The binder, an antibody Fv, covers a patch of beta strands and adjoining loops on argininosuccinate lyase from Rhizobiales bacterium UBA3134, shown here as what may be a single domain. All structures and outcomes come from computation, and none is measured experimentally.

Target: MLAAQINAQAQNRQDFVLINKTGYEISEVYISTIKTNDWEENVIGDESLEDDEARTIRFANAGKACIWDLKVVYEDDDSTAVWNGIDLCKTSRVTLFYNRNSGRTSATFD

Starting design: VH: QVQLVQSGAEVKKPGSSVKVSCKASGGSFSKHAISWVRQAPGQGLEWMGGIIPIYGTANYAQKFQGRVTITADESTSTAYMELSSLRSEDTAVYYCARRGYSPKSDGLDVWGKGTTVTVSS VL: QSVLTQPPSVSAAPGQKVTISCSGSSSNIGSFLVSWYQQLPGTAPKLLIYDDRRRPSGIPDRFSGSKSGTSATLGITGLQTGDEADYYCGTTLQPLRGVYVFGGGTKLTVL

Numbering is sequential along each chain. Binder residues are marked heavy-chain or light-chain, and unmarked residues are the target's. Each variant is compared with the reference, the best design so far.

Heavy-chain Lys31, in CDR-H1, forms a salt bridge and hydrogen bond with Glu75 and lies against Asp76, Asp77 and Asp78. Lys31→Tyr: good idea or bad idea for binding?

Result: Bad idea; predicted binding drops sharply, and the model cannot place the variant reliably. This acidic stretch probably needs the positive charge.

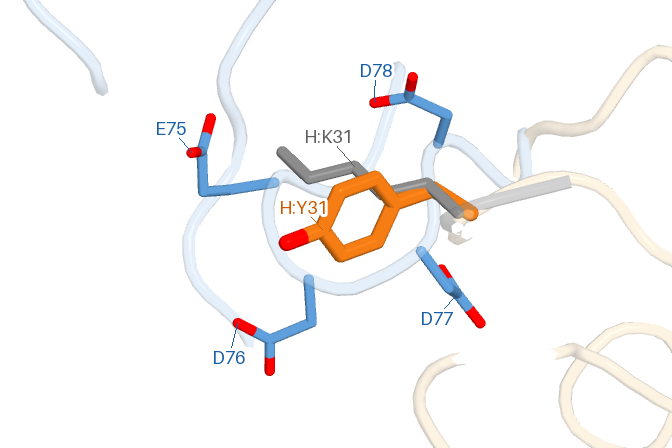
Heavy-chain Lys31→Tyr overlaid on the reference pose near Glu75 to Asp78, with the old side chain gray, the new one orange and target residues blue. Dashes in these pictures mark polar contacts in a single prediction; a bond that most other predictions lack is treated as absent in the text.

Heavy-chain Arg99, in CDR-H3, rests against Asp78 and hydrogen-bonds to its backbone. Is Arg99→Met something I'd regret ordering?

Result: Probably; predicted binding gets much worse, with no dependable pose. Methionine is long and flexible but lacks arginine's charge and hydrogen-bond donors, a likely explanation.

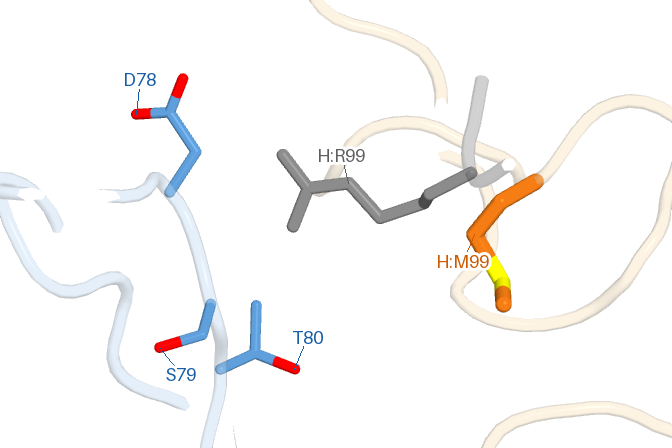
Heavy-chain Arg99→Met beside Asp78, Ser79 and Thr80.

If the reference instead acquires heavy-chain Arg99→Phe at that Asp78 contact, which way would binding move?

Result: Far downward, the model predicts, and the pose is again uncertain. Two different nonpolar replacements fare alike, suggesting that packing alone cannot substitute for arginine.

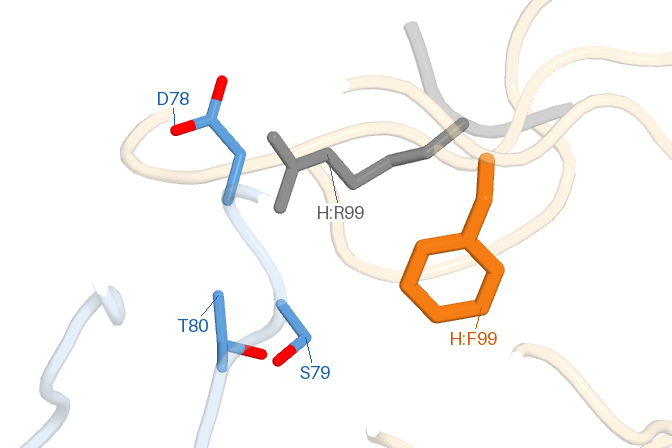
Heavy-chain Arg99→Phe beside Asp78, Ser79 and Thr80.

Light-chain Arg54, in CDR-L2, forms a salt bridge with Asp69, lies against Trp39, and hydrogen-bonds to Ser32 and the Asn37 backbone. Arg54→Glu: good idea or bad?

Result: Bad; computed binding falls steeply, and no credible complex emerges. Glutamate would replace attraction to Asp69 with repulsion.

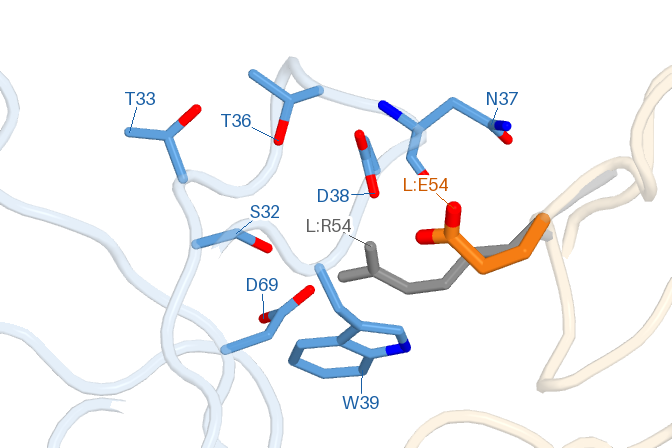
Light-chain Arg54→Glu overlaid on the reference pose near Ser32, Asn37, Trp39 and Asp69.

Light-chain Leu96, in CDR-L3, only grazes Asn101. Would I regret ordering Leu96→Gly?

Result: Probably; predicted binding gets worse. The glycine just brushes Asp77. Across the interface, heavy-chain Lys104 gains a salt bridge with Glu28, but heavy-chain Lys31 loses contact with Asp76 and Asp77 and heavy-chain His32 loses its bond to Asp78. A floppier loop may let the pose shift.

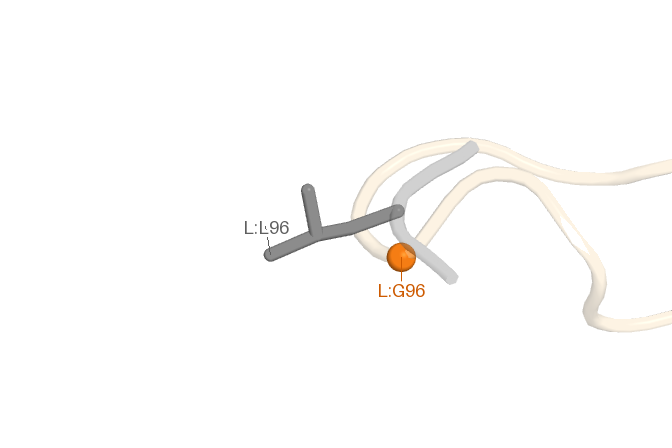
Light-chain Leu96→Gly, with the old binder overlaid on the new pose and no target residue close enough to draw.

Suppose the same lightly engaged position takes light-chain Leu96→Phe. Which way would binding move?

Result: Upward, by prediction, and this variant becomes the reference. The ring nestles against Tyr24, Tyr74, Asp77 and Tyr98, while its backbone hydrogen-bonds to Ser79. Neighboring light-chain Pro95 and light-chain Arg97 also gain contacts, so the benefit may come from reseating the whole loop.

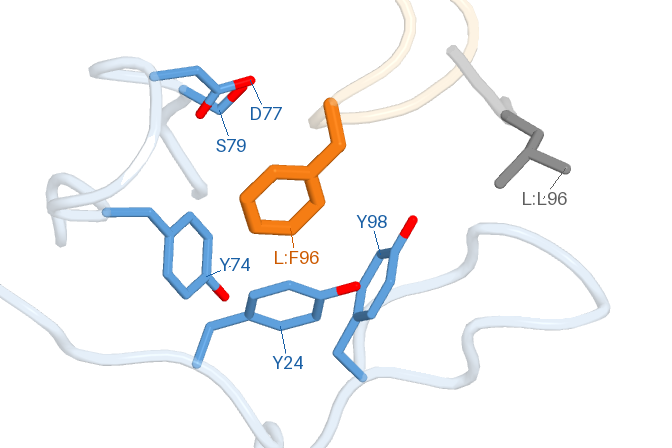
Light-chain Leu96→Phe near Tyr24, Tyr74, Asp77, Ser79 and Tyr98, with the old binder overlaid on the new pose.

Light-chain Arg54 still engages Ser32, Asn37, Trp39 and Asp69. Is Arg54→Gln a good idea or a bad one?

Result: A bad one; predicted binding is far weaker, and the docking is unreliable. Glutamine adds no repulsion, so losing arginine's charge and reach appears costly in itself.

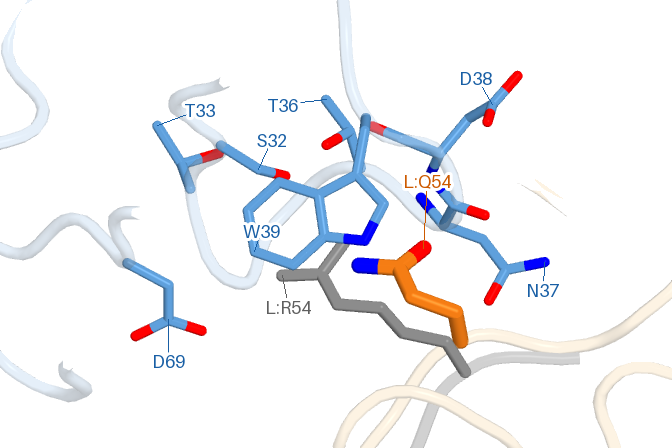
Light-chain Arg54→Gln near Ser32, Asn37, Trp39 and Asp69.

Light-chain Arg53 also pairs with Asp69, lies against Ile34, and hydrogen-bonds to the backbones of Ile34 and Thr36. Is Arg53→Phe an order I'd regret?

Result: Probably; expected binding is much worse, with no settled placement. A phenyl ring might cover Ile34, but it cannot supply the salt bridge or hydrogen bonds.

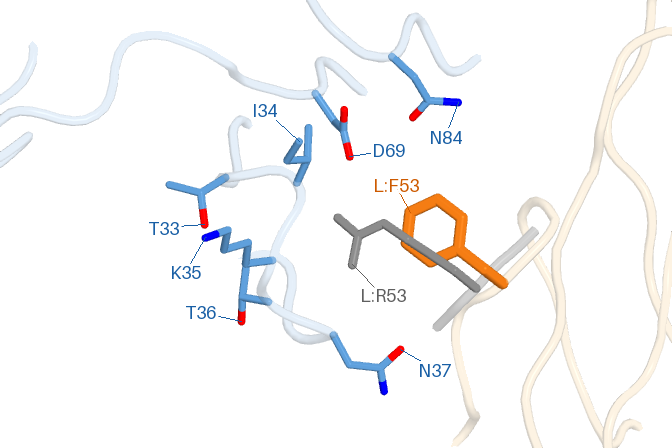
Light-chain Arg53→Phe near Ile34, Thr36 and Asp69.

Heavy-chain Tyr55, in CDR-H2, leans on Asp77. If the reference acquires Tyr55→Asn, where would binding go?

Result: Sharply downward in the prediction, which finds no trustworthy pose. Asparagine may be too short to cover Asp77, though that contact hardly explains so large a loss.

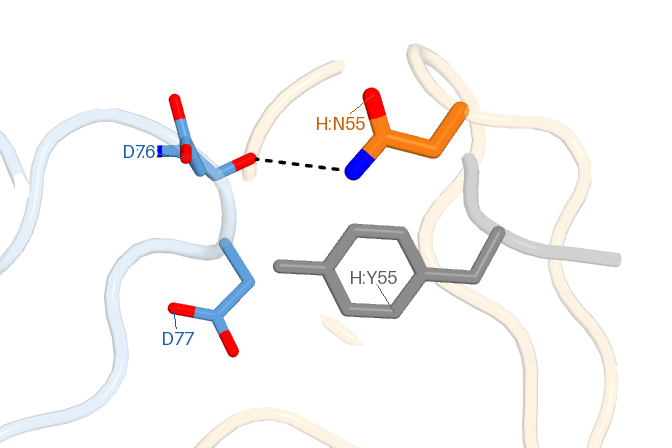
Heavy-chain Tyr55→Asn beside Asp76 and Asp77.

Heavy-chain Pro103, in CDR-H3, touches Val73 and makes a backbone hydrogen bond to Lys71. Pro103→Ser: good idea or bad?

Result: Good idea; predicted affinity rises, and the swap joins the reference. Serine keeps the Lys71 bond and gives up Val73. Heavy-chain Lys104 trades contact with Tyr30 and Trp39 for a salt bridge to Glu28, and heavy-chain Arg99 trades its Asp78 backbone bond for a salt bridge to Asp77. Removing proline's constraint may let these charges pair.

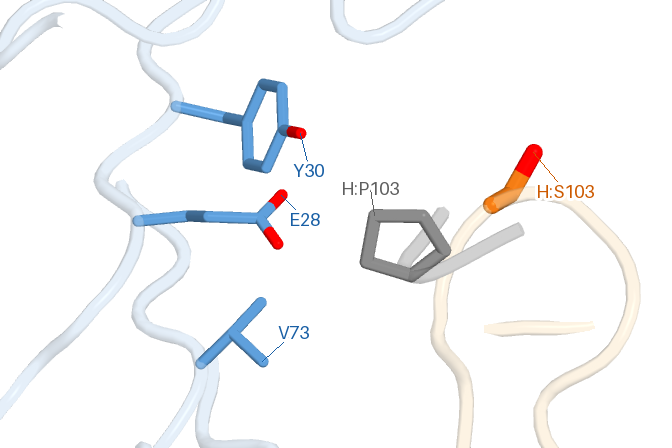
Heavy-chain Pro103→Ser near Glu28, Tyr30 and Val73.

Light-chain Phe96 sits against Tyr24, Tyr74, Asp77, Ser79 and Tyr98. Would I regret ordering Phe96→Tyr?

Result: Probably; modelled binding worsens. The new ring touches only Tyr98 and Arg100, and the backbone bond to Ser79 disappears. The added hydroxyl may not fit where the phenyl ring sat.

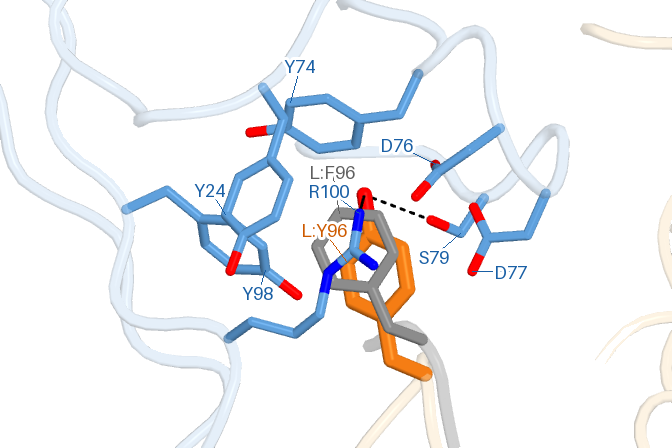
Light-chain Phe96→Tyr among Tyr24, Tyr74, Tyr98 and Arg100.

Heavy-chain Asp106, in CDR-H3, now only skims Ser79 and Thr80. Which way would binding move with Asp106→Lys?

Result: Far downward, the model predicts, leaving the pose in doubt. Such faint contacts do not explain this; the charge reversal may disturb the loop itself.

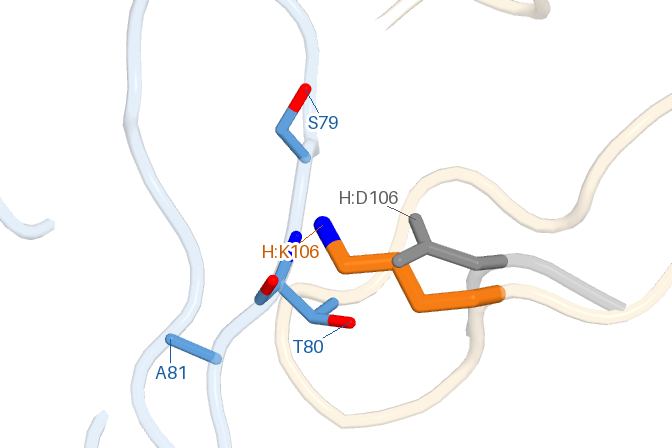
Heavy-chain Asp106→Lys overlaid on the reference pose near Ser79, Thr80 and Ala81.

Light-chain Tyr50, a framework residue, makes glancing contact with Trp39 and Lys71. Tyr50→Arg: good idea or bad?

Result: Bad; predicted binding drops. The arginine finds no lasting partner. Despite some new contacts elsewhere, the salt bridges from heavy-chain Lys31 to Glu75 and heavy-chain Arg99 to Asp77 vanish. A positive charge near Lys71 may nudge the binder aside.

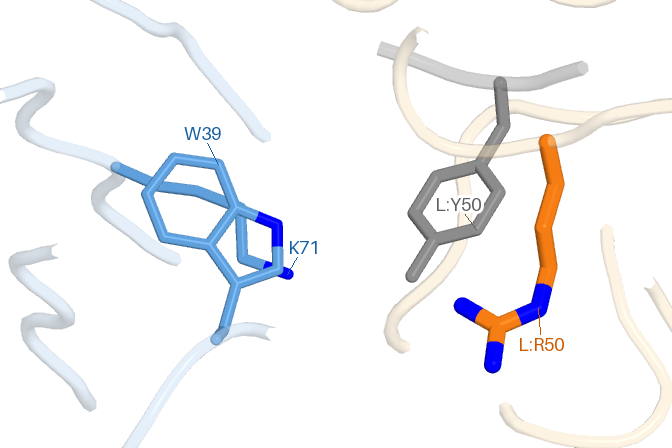
Light-chain Tyr50→Arg beside Trp39 and Lys71.

Light-chain Leu33, in CDR-L1, rests on Val82. Is Leu33→Glu something I'd regret ordering?

Result: Probably; computed binding weakens. Glutamate keeps the contact and adds a hydrogen bond to the Val82 backbone, but the heavy-chain salt bridges to Asp77 and Glu28 are lost. One new bond may not repay placing a charge against a nonpolar side chain.

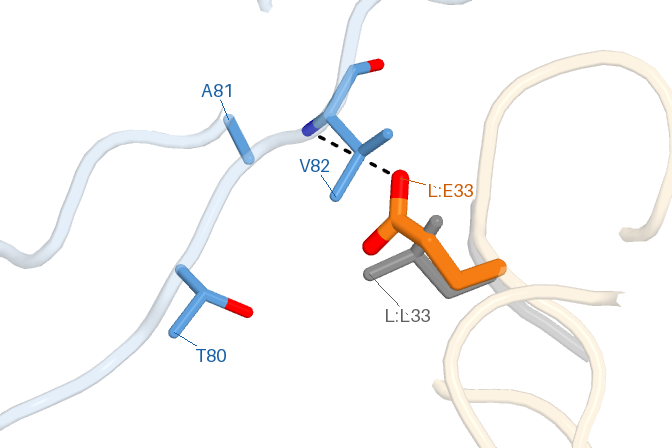
Light-chain Leu33→Glu beside Thr80, Ala81 and Val82.

Light-chain Phe96 still lies among the tyrosines, its backbone bonded to Ser79. If the reference reverts through Phe96→Leu, where would binding go?

Result: Steeply downward, by prediction. Leucine reaches Tyr24, Tyr74 and Tyr98 but misses Asp77 and Ser79, and heavy-chain Lys104 loses its Glu28 salt bridge. Nonpolar contact with the tyrosines seems insufficient by itself.

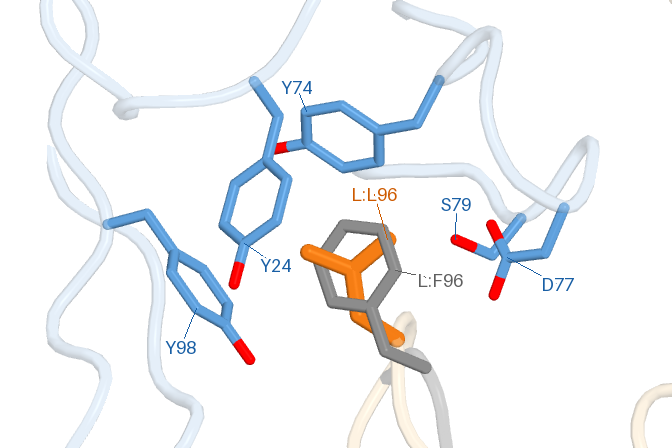
Light-chain Phe96→Leu among Tyr24, Tyr74, Asp77, Ser79 and Tyr98.

With the same ring and contacts as the starting point, is light-chain Phe96→Gln a good idea or a bad one?

Result: A good one; predicted affinity rises, making this the reference. Glutamine gives up the ring's contacts and hydrogen-bonds to Tyr98. Light-chain Gln94 gains a bond to the Asn101 backbone, while heavy-chain Arg99 loses its Asp77 salt bridge. Well-placed polar bonds may outweigh the lost packing, though the contacts leave this uncertain.

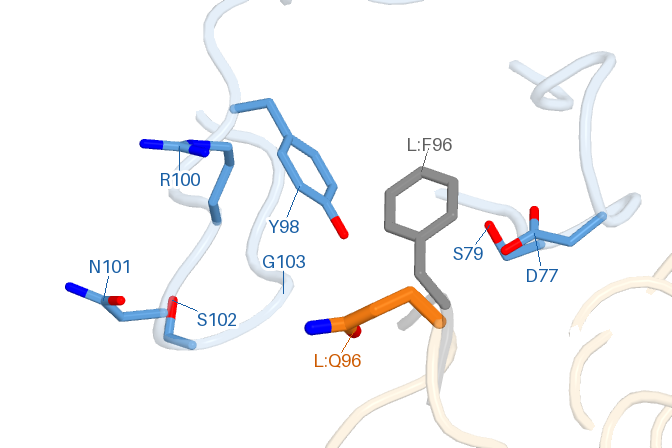
Light-chain Phe96→Gln near Ser79, Tyr98 and Asn101.

Light-chain Ser31, in CDR-L1, lies against Arg104. Would I regret ordering Ser31→Arg?

Result: Probably; predicted binding is far worse, and no convincing pose appears. A bulky positive side chain likely crowds and repels Arg104.

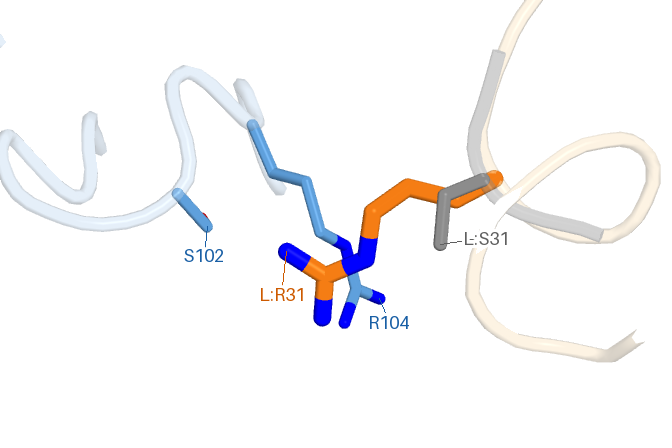
Light-chain Ser31→Arg overlaid on the reference pose near Ser102 and Arg104.

The best design carries heavy-chain Pro103→Ser and light-chain Leu96→Gln. It is predicted to bind far better than the starting design, with a confidently modelled interface.

Final design: VH: QVQLVQSGAEVKKPGSSVKVSCKASGGSFSKHAISWVRQAPGQGLEWMGGIIPIYGTANYAQKFQGRVTITADESTSTAYMELSSLRSEDTAVYYCARRGYSSKSDGLDVWGKGTTVTVSS VL: QSVLTQPPSVSAAPGQKVTISCSGSSSNIGSFLVSWYQQLPGTAPKLLIYDDRRRPSGIPDRFSGSKSGTSATLGITGLQTGDEADYYCGTTLQPQRGVYVFGGGTKLTVL

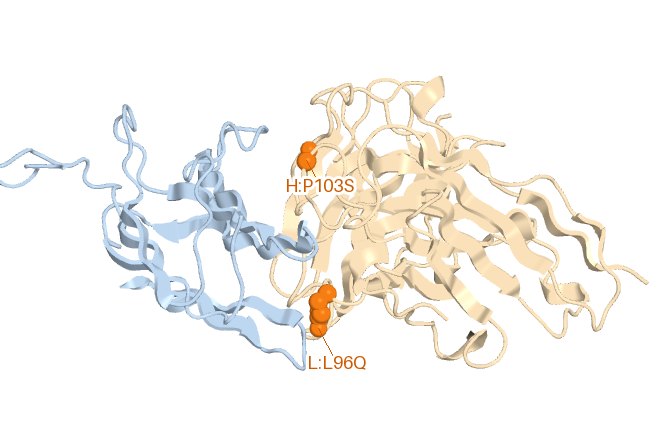
The final complex, with the target pale blue, the binder pale orange and the changed side chains as orange spheres.

For this target, the predictions favor positive side chains facing its acidic sites. Heavy-chain Lys31 and heavy-chain Arg99 meet the stretch from Glu75 to Ser79, heavy-chain Lys104 pairs with Glu28 and Asp78, and light-chain Arg53 and light-chain Arg54 share Asp69 while bonding to nearby backbone. Light-chain Asp51, never swapped, complements Lys71.

Around these charges, the models favor tyrosine at heavy-chain 55 against Asp77, leucine at light-chain 33 against Val82, and serine at heavy-chain 103. Light-chain 96 depends on precise fit more than side-chain class: glutamine bonded to Tyr98 does best, followed by phenylalanine.

The predictions argue against removing the anchoring positive charges, or adding new ones at light-chain 31 near Arg104, light-chain 50 near Lys71, or heavy-chain 106. Even a residue that scarcely meets the target can be costly to replace.